The target was the acetolactate synthase small subunit from Spirochaetia.

Target sequence: MKHILKILVNNHPGVMSHVSGLFTRRSYNIDSIAVGVTVNPEISSMVIVVKGDEATVDQVKRQLLKLPDVLEVEDLAYHDCVSRELVLLVVKLTETTRTEILSVCEVFEAKIADLTHSSLTIEYSGNSRKVNAIVEIMSKYGIEEIVRTGQIAIRYRSVGS

Starting minibinder: MTVKEAGEKYVAELKDSGLFKKITIIKDDDEYFLMFLYDKKGKISQVVLFDEDGEIEILRKKN

Predicted structure:
Amino acid sequence: MKHILKILVNNHPGVMSHVSGLFTRRSYNIDSIAVGVTVNPEISSMVIVVKGDEATVDQVKRQLLKLPDVLEVEDLAYHDCVSRELVLLVVKLTETTRTEILSVCEVFEAKIADLTHSSLTIEYSGNSRKVNAIVEIMSKYGIEEIVRTGQIAIRYRSVGS
Amino acid sequence: MTVKEAGEKYVAELKDSGLFKKITIIKDDDEYFLMFLYDKKGKISQVVLFDEDGEIEILRKKN
């Protein structure tokens, strides 16, 4: 099962090493890490996607909270969230695949960022399900290069959502 | 019912509807089911996916 941990940290030198080192030392399975500064320039948010059971994730949360620069840890798997990942894909084009690839882009509402005679660069932003789907589809045509941000997520502010 | 079984059942229903010229299965495993739906002109008009939670997602650009 995947869990999404949102972690608020002080922007001190070495904080990334301390957090990642905890995951390395305990052999936790990390799918992705996304990091960015909050509206407070002294505080960053980290969104870490971890594979594990509830007991493993609870242990991760407890260990993170022991780190001096970790201010908050929230497991978003137990909350309704807005989640997104941005992906950039370079997809092979041939005369026989071009129209089908463009139709897929239209259905997903993906943006074309670059185009050559033999390649199409696609920008797509969506939830994990949709991003995985477009990556799977484009793998059929051939992916020359892929760069993903990893998932970011934030709780819904509405009650009962 | 597995994700694959749910997807296969949905494909059978779509074939019975006669609304689509062609249906292509892109992936069918225990984690999710993914398919193209081609309109009568032969163009991909929809992408359908099921995940392990049994949620269906239909992607299309409506007019």

Every structure and outcome below was computed, and none was confirmed by experiment.

## Design 1: L49F

The first replacement was L49F, on the binder's third strand, where the leucine had packed against the target's R129. The prediction suggested better binding to the target.

The phenylalanine kept R129 and also reached K130 and A133, although binder E57 lost its salt bridge with K130. Arginine and lysine have long, greasy stems beneath their charged tips, and a broad ring probably covered those stems better than leucine had. This design became the parent sequence, the best so far and the base for further replacements.

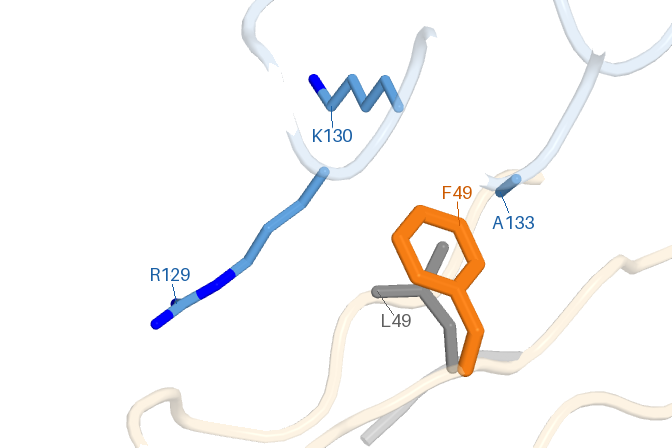
L49F, with the old side chain in gray, the new one in orange, and target residues R129, K130 and A133 in blue. These views use one predicted model apiece and draw its polar contacts as dashes; only those that persist from model to model count as bonds in the text.

## Design 2: K62R

Near the binder's C-terminus, loop residue K62 lay against the target's E109 and formed a salt bridge with it. The K62R variant kept about the same predicted affinity.

Arginine made both of the same contacts, so either long, positive side chain seemed to serve. The parent sequence kept its lysine.

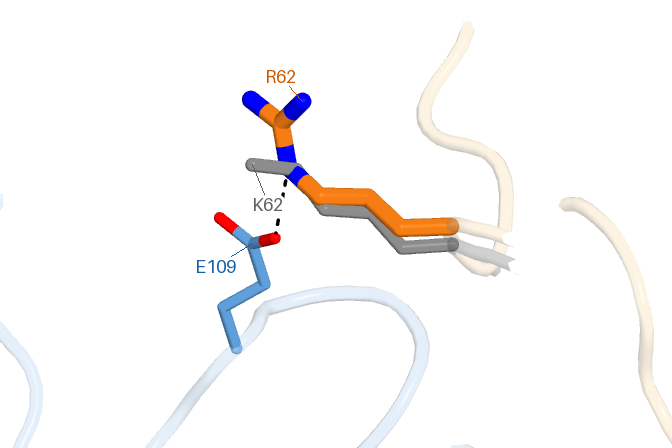
K62R beside the target's E109.

## Design 3: Q46Y

Q46Y put a tyrosine on the third strand, in place of a glutamine that only grazed the target's V107. Computed binding was far weaker than for the parent sequence.

The variant could not be placed on the target with confidence, leaving no reliable contacts to inspect. The ring may have been too bulky, but that was only a guess. Q46 stayed.

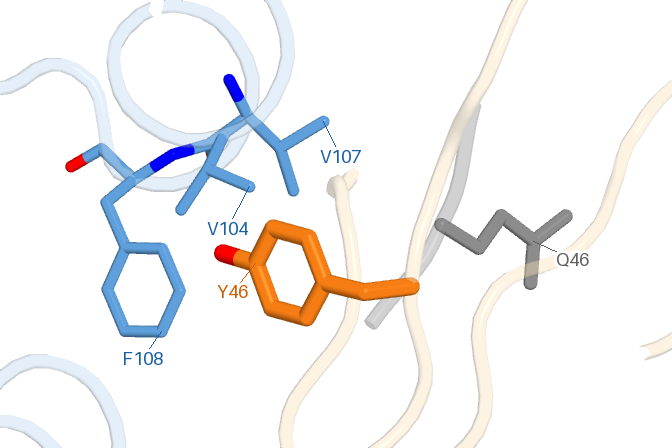
Q46Y laid onto the parent sequence's pose, with target residues V104, V107 and F108.

## Design 4: L34D

On the binder's second strand, L34 nestled against A133, E136 and I137 of a target helix. According to the prediction, the L34D variant bound worse than the parent sequence.

The binder shifted, and the aspartate formed a salt bridge with the target's R129. Binder Y32, F36 and I44 picked up contacts with R129, A133 and S103, respectively, but K27 lost its packing and salt bridge with E136, and F36 left V104. A negative charge likely fitted poorly on a largely nonpolar patch beside a glutamate. The replacement was dropped.

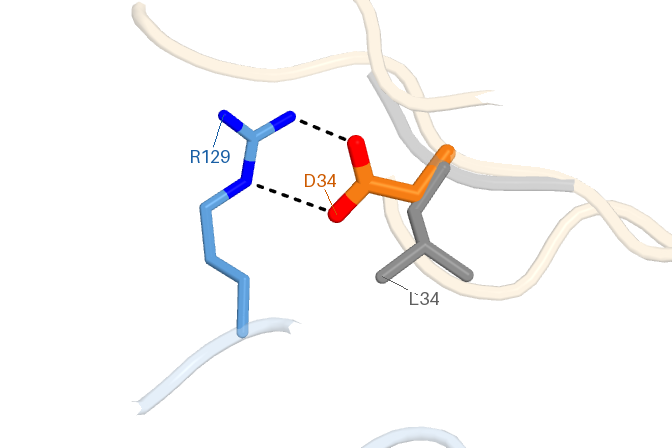
L34D and the target's R129, with the old binder laid onto the new pose.

## Design 5: F36L

Two positions along the same strand, F36L swapped out a ring that rested on the target's V104 and I137. The calculation pointed to better binding.

Leucine held on to I137 alone, but other binder residues gained contacts: I26 with E136 and I137, and Y38 with E100. A smaller side chain that was still hydrophobic may have let its neighbours settle closer to the target. The parent sequence now carried both L49F and F36L.

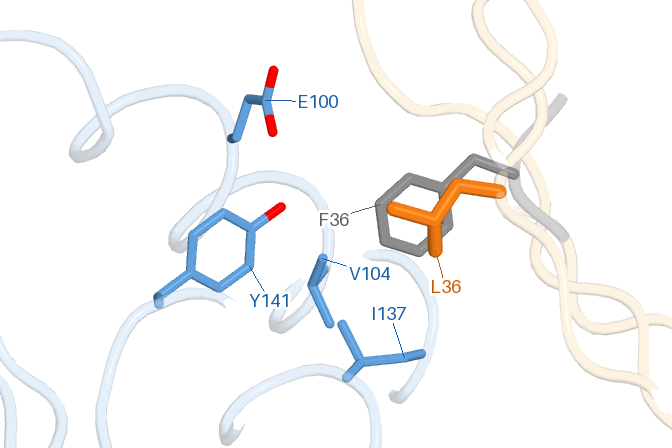
F36L among target residues E100, V104, I137 and Y141.

## Design 6: R60E

R60E reversed a charge on the binder's fourth strand, where the arginine had only brushed the target's V107. The variant's modelled affinity was essentially unchanged.

Glutamate made the same faint contact. With no charged partner on the target, the sign of this side chain apparently mattered little. R60 was retained.

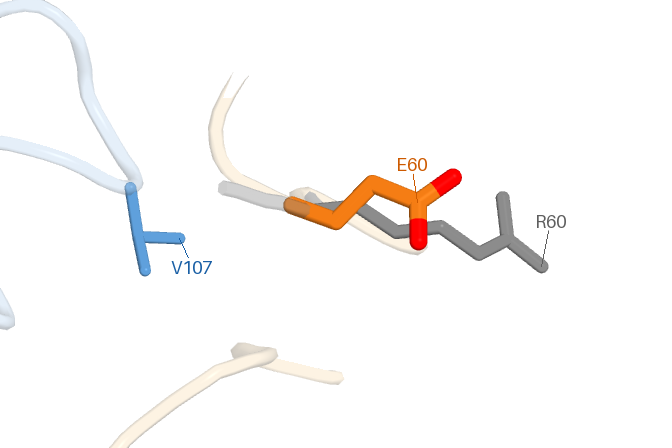
R60E near the target's V107.

## Design 7: I44S

The binder's I44 sat in a loop and leaned on the target's E100. For I44S, computed binding was much weaker.

No dependable pose emerged. Serine is small and polar, so it may have removed nonpolar surface needed to seat this loop against the target. The parent sequence kept I44.

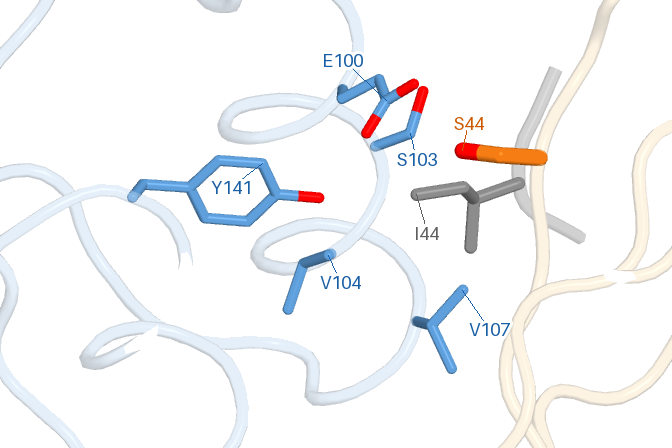
I44S laid onto the parent sequence's pose, with target residues E100, S103, V104, V107 and Y141.

## Design 8: I26V

I26V trimmed one carbon from a first-strand residue that touched the target's E136, I137 and K140. The variant was predicted to bind about as well as the parent sequence.

Valine still met E136 and I137 but no longer reached K140, which suggested that this last contact contributed little. The replacement was not carried forward.

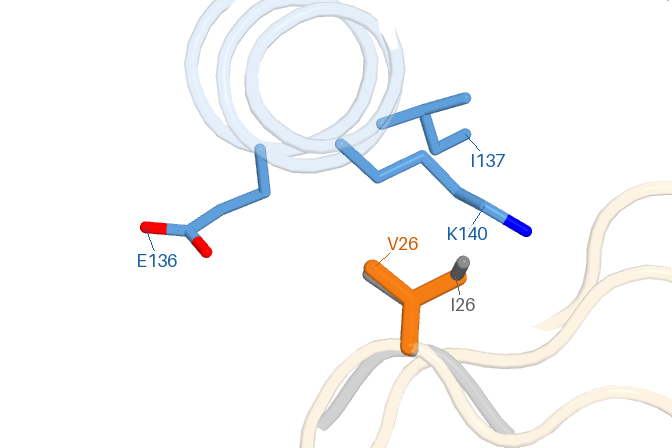
I26V with target residues E136, I137 and K140.

## Design 9: D51R

On the third strand, binder D51 formed a salt bridge with the target's R129. Modelling D51R suggested far poorer binding.

The new arginine packed against R129, bringing two positive charges together. Binder K27 also lost its salt bridge with E136, while K61 gained a contact with V107. Turning an attraction into a repulsion was the likeliest cause, and D51 stayed.

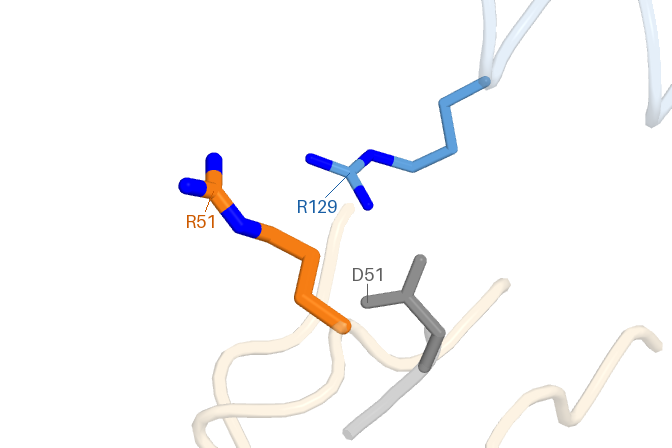
D51R next to the target's R129.

## Design 10: F49R

F49R returned to the binder ring that covered the target's R129, K130 and A133. This variant lost a great deal of predicted affinity.

Arginine touched only R129 and placed a like charge close to it. A hydrogen bond gained between binder Y32 and target E136 did not make up the difference. Lost packing and repulsion probably both contributed, and the parent sequence kept F49.

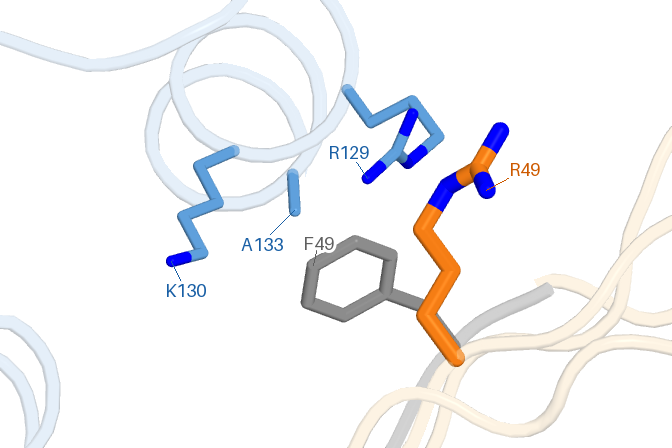
F49R with target residues R129, K130 and A133.

## Design 11: S45L

S45L put a larger, hydrophobic side chain on the third strand, where serine made only glancing contact with the target's V107. Computed binding fell far below that of the parent sequence.

Leucine also only skimmed V107, so the contacts did not explain the drop. The replacement was discarded.

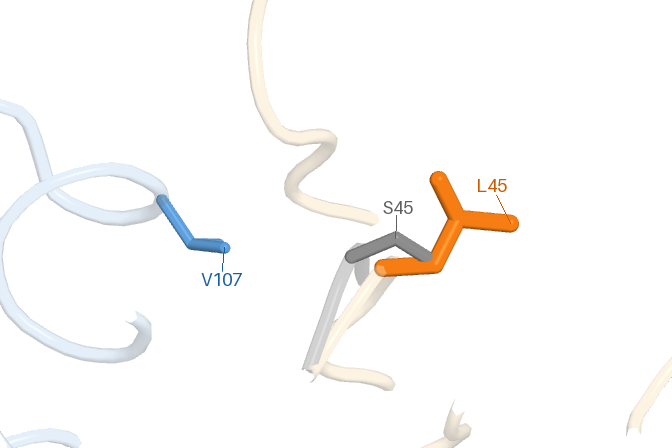
S45L near the target's V107.

## Design 12: K62R

K62R was tried again, now with F36L in place. The lysine still packed and paired with the target's E109. According to the prediction, the variant bound much as the parent sequence did.

Arginine again preserved the packing and the salt bridge, supporting the idea that the two residues were interchangeable here. K62 remained.

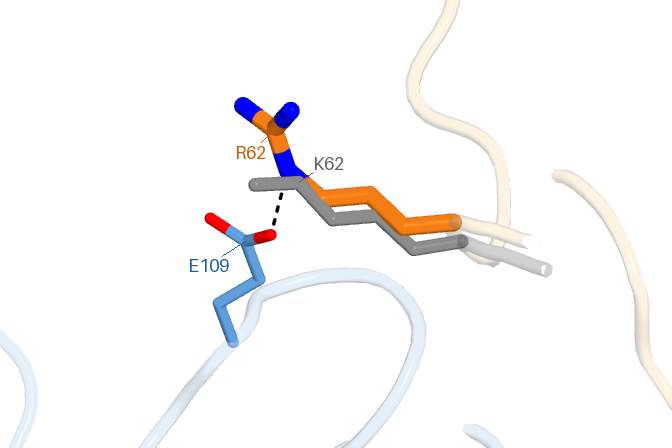
K62R with the target's E109, on the parent sequence containing F36L.

## Design 13: L59Y

On the binder's fourth strand, L59 rested against the target's F108. The calculation for L59Y indicated much poorer binding.

Tyrosine kept F108 and added K130, so the contacts alone did not account for the result. Its rigid ring or polar hydroxyl may have fitted less comfortably than leucine, a reminder that touching more residues need not help. L59 stayed.

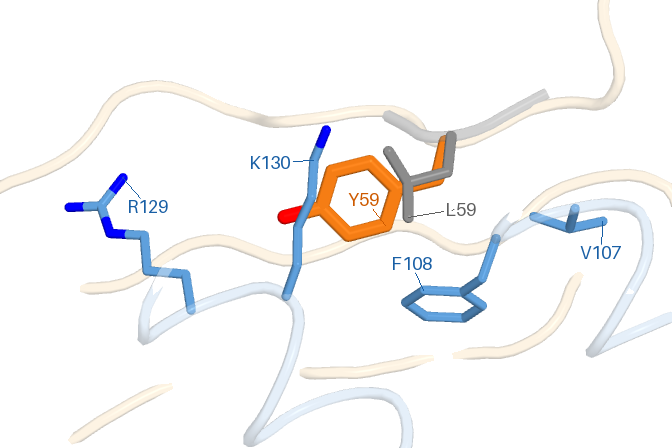
L59Y among target residues V107, F108, R129 and K130.

## Design 14: L36N

L36N exchanged the second-strand leucine that lay on the target's I137 for a polar residue of similar size. The variant's expected affinity dropped sharply.

Its position on the target was uncertain. Phenylalanine and leucine had both supported a pose, so this site probably needed hydrophobic character as well as the right size. Burying an amide against isoleucine would leave its hydrogen-bonding groups unsatisfied. L36 was kept.

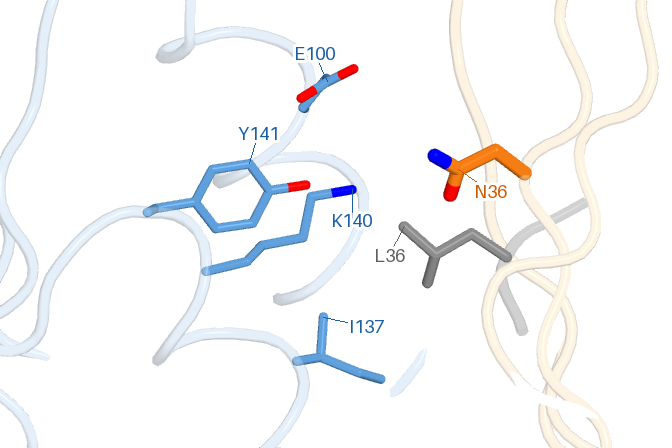
L36N with target residues E100, I137, K140 and Y141.

## Design 15: F49Q

F49Q placed a neutral, polar side chain where the binder's ring met the target's R129, K130 and A133. Computed binding was weaker, though the loss was smaller than with arginine.

Glutamine made only faint contact with all three. Binder D51 gained packing against R129, while K62 lost its salt bridge with E109. The four residues seen at position 49 fitted one reading: broad nonpolar coverage helped, and positive charge added a penalty. F49 stayed.

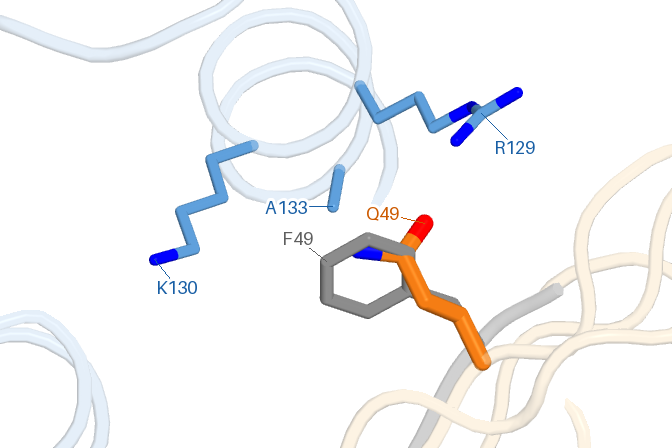
F49Q with target residues R129, K130 and A133.

## Design 16: D53E

D53E lengthened an acidic residue in a binder loop that had no consistent contact with the target. The prediction suggested essentially unchanged binding.

Glutamate found no lasting partner either, so the extra reach seemed to offer nothing. The parent sequence kept D53.

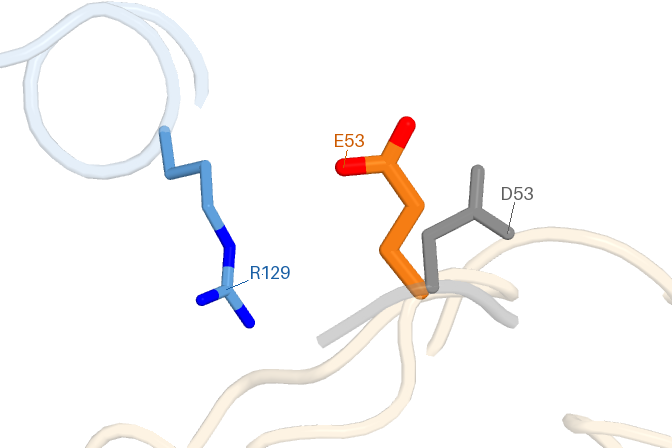
D53E, shown with the target's R129.

## Design 17: K43A

Binder loop residue K43 had formed a salt bridge with the target's E106 in the starting design, but by now it only grazed S103. The K43A variant roughly held its predicted affinity.

Alanine made no regular contact, and binder K61 gained one with V107. The lysine had apparently been contributing little, but removing it brought no advantage, so it stayed.

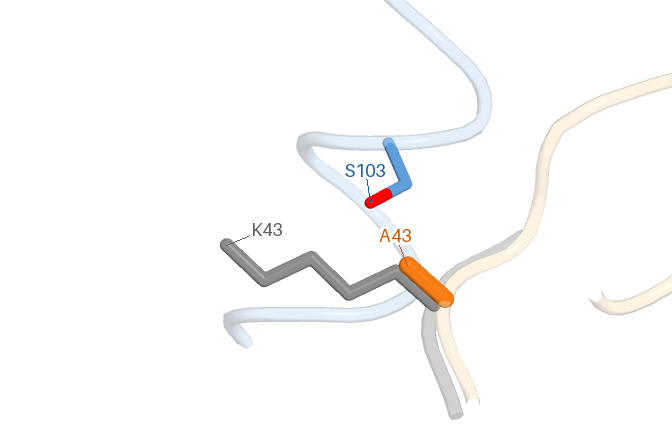
K43A near the target's S103.

## Design 18: D51T

D51T put a neutral threonine in place of the binder aspartate that paired with the target's R129. According to the prediction, the variant bound worse than the parent sequence.

Threonine packed on R129 but could not form the salt bridge. Removing the negative charge cost less than reversing it had, consistent with charge being what mattered at this position. D51 was retained.

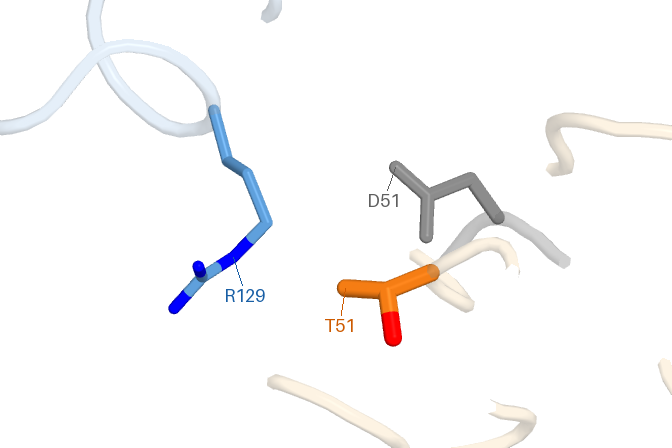
D51T beside the target's R129.

## The final design

The best design overall was design 5, carrying L49F and F36L. It was predicted to bind far better than the starting minibinder, with a confidently modelled interface.

Final sequence: MTVKEAGEKYVAELKDSGLFKKITIIKDDDEYFLMLLYDKKGKISQVVFFDEDGEIEILRKKN

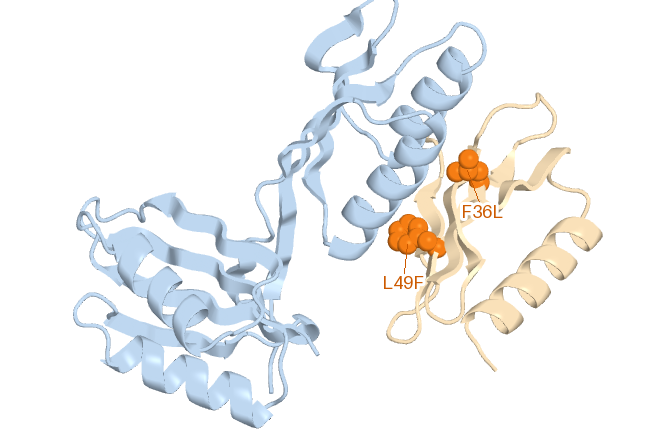
The final complex, with the target in pale blue, the binder in pale orange, and the side chains that differ from the start as orange spheres.

## What this target wanted

The predictions favored a binder that laid hydrophobic side chains from its strands across the target's helices. L34 and L36 covered the area around I137, F49 spanned R129, K130 and A133, L59 met F108, and the loop residue I44 leaned on E100. Size preferences were local: phenylalanine did better than leucine at binder position 49, the reverse held at 36, and either isoleucine or valine served at 26.

Among the charged contacts, the predictions favored an aspartate at binder position 51, facing the target's R129, and accepted lysine or arginine at 62, facing E109. The final interface also included binder K27 paired with E136, Y38 hydrogen-bonded to E100, V47 on V107, F108 and I137, and K61 against E106, though none of these was tested by replacement.

The predictions disfavored positive charge near the target's R129, the polar or charged replacements tried at binder positions 34, 36, 44 and 49, and the larger side chains tried at 45, 46 and 59. Light contact did not make a position safe to change: positions 43, 53 and 60 tolerated their replacements, but 45 and 46 were best left as serine and glutamine.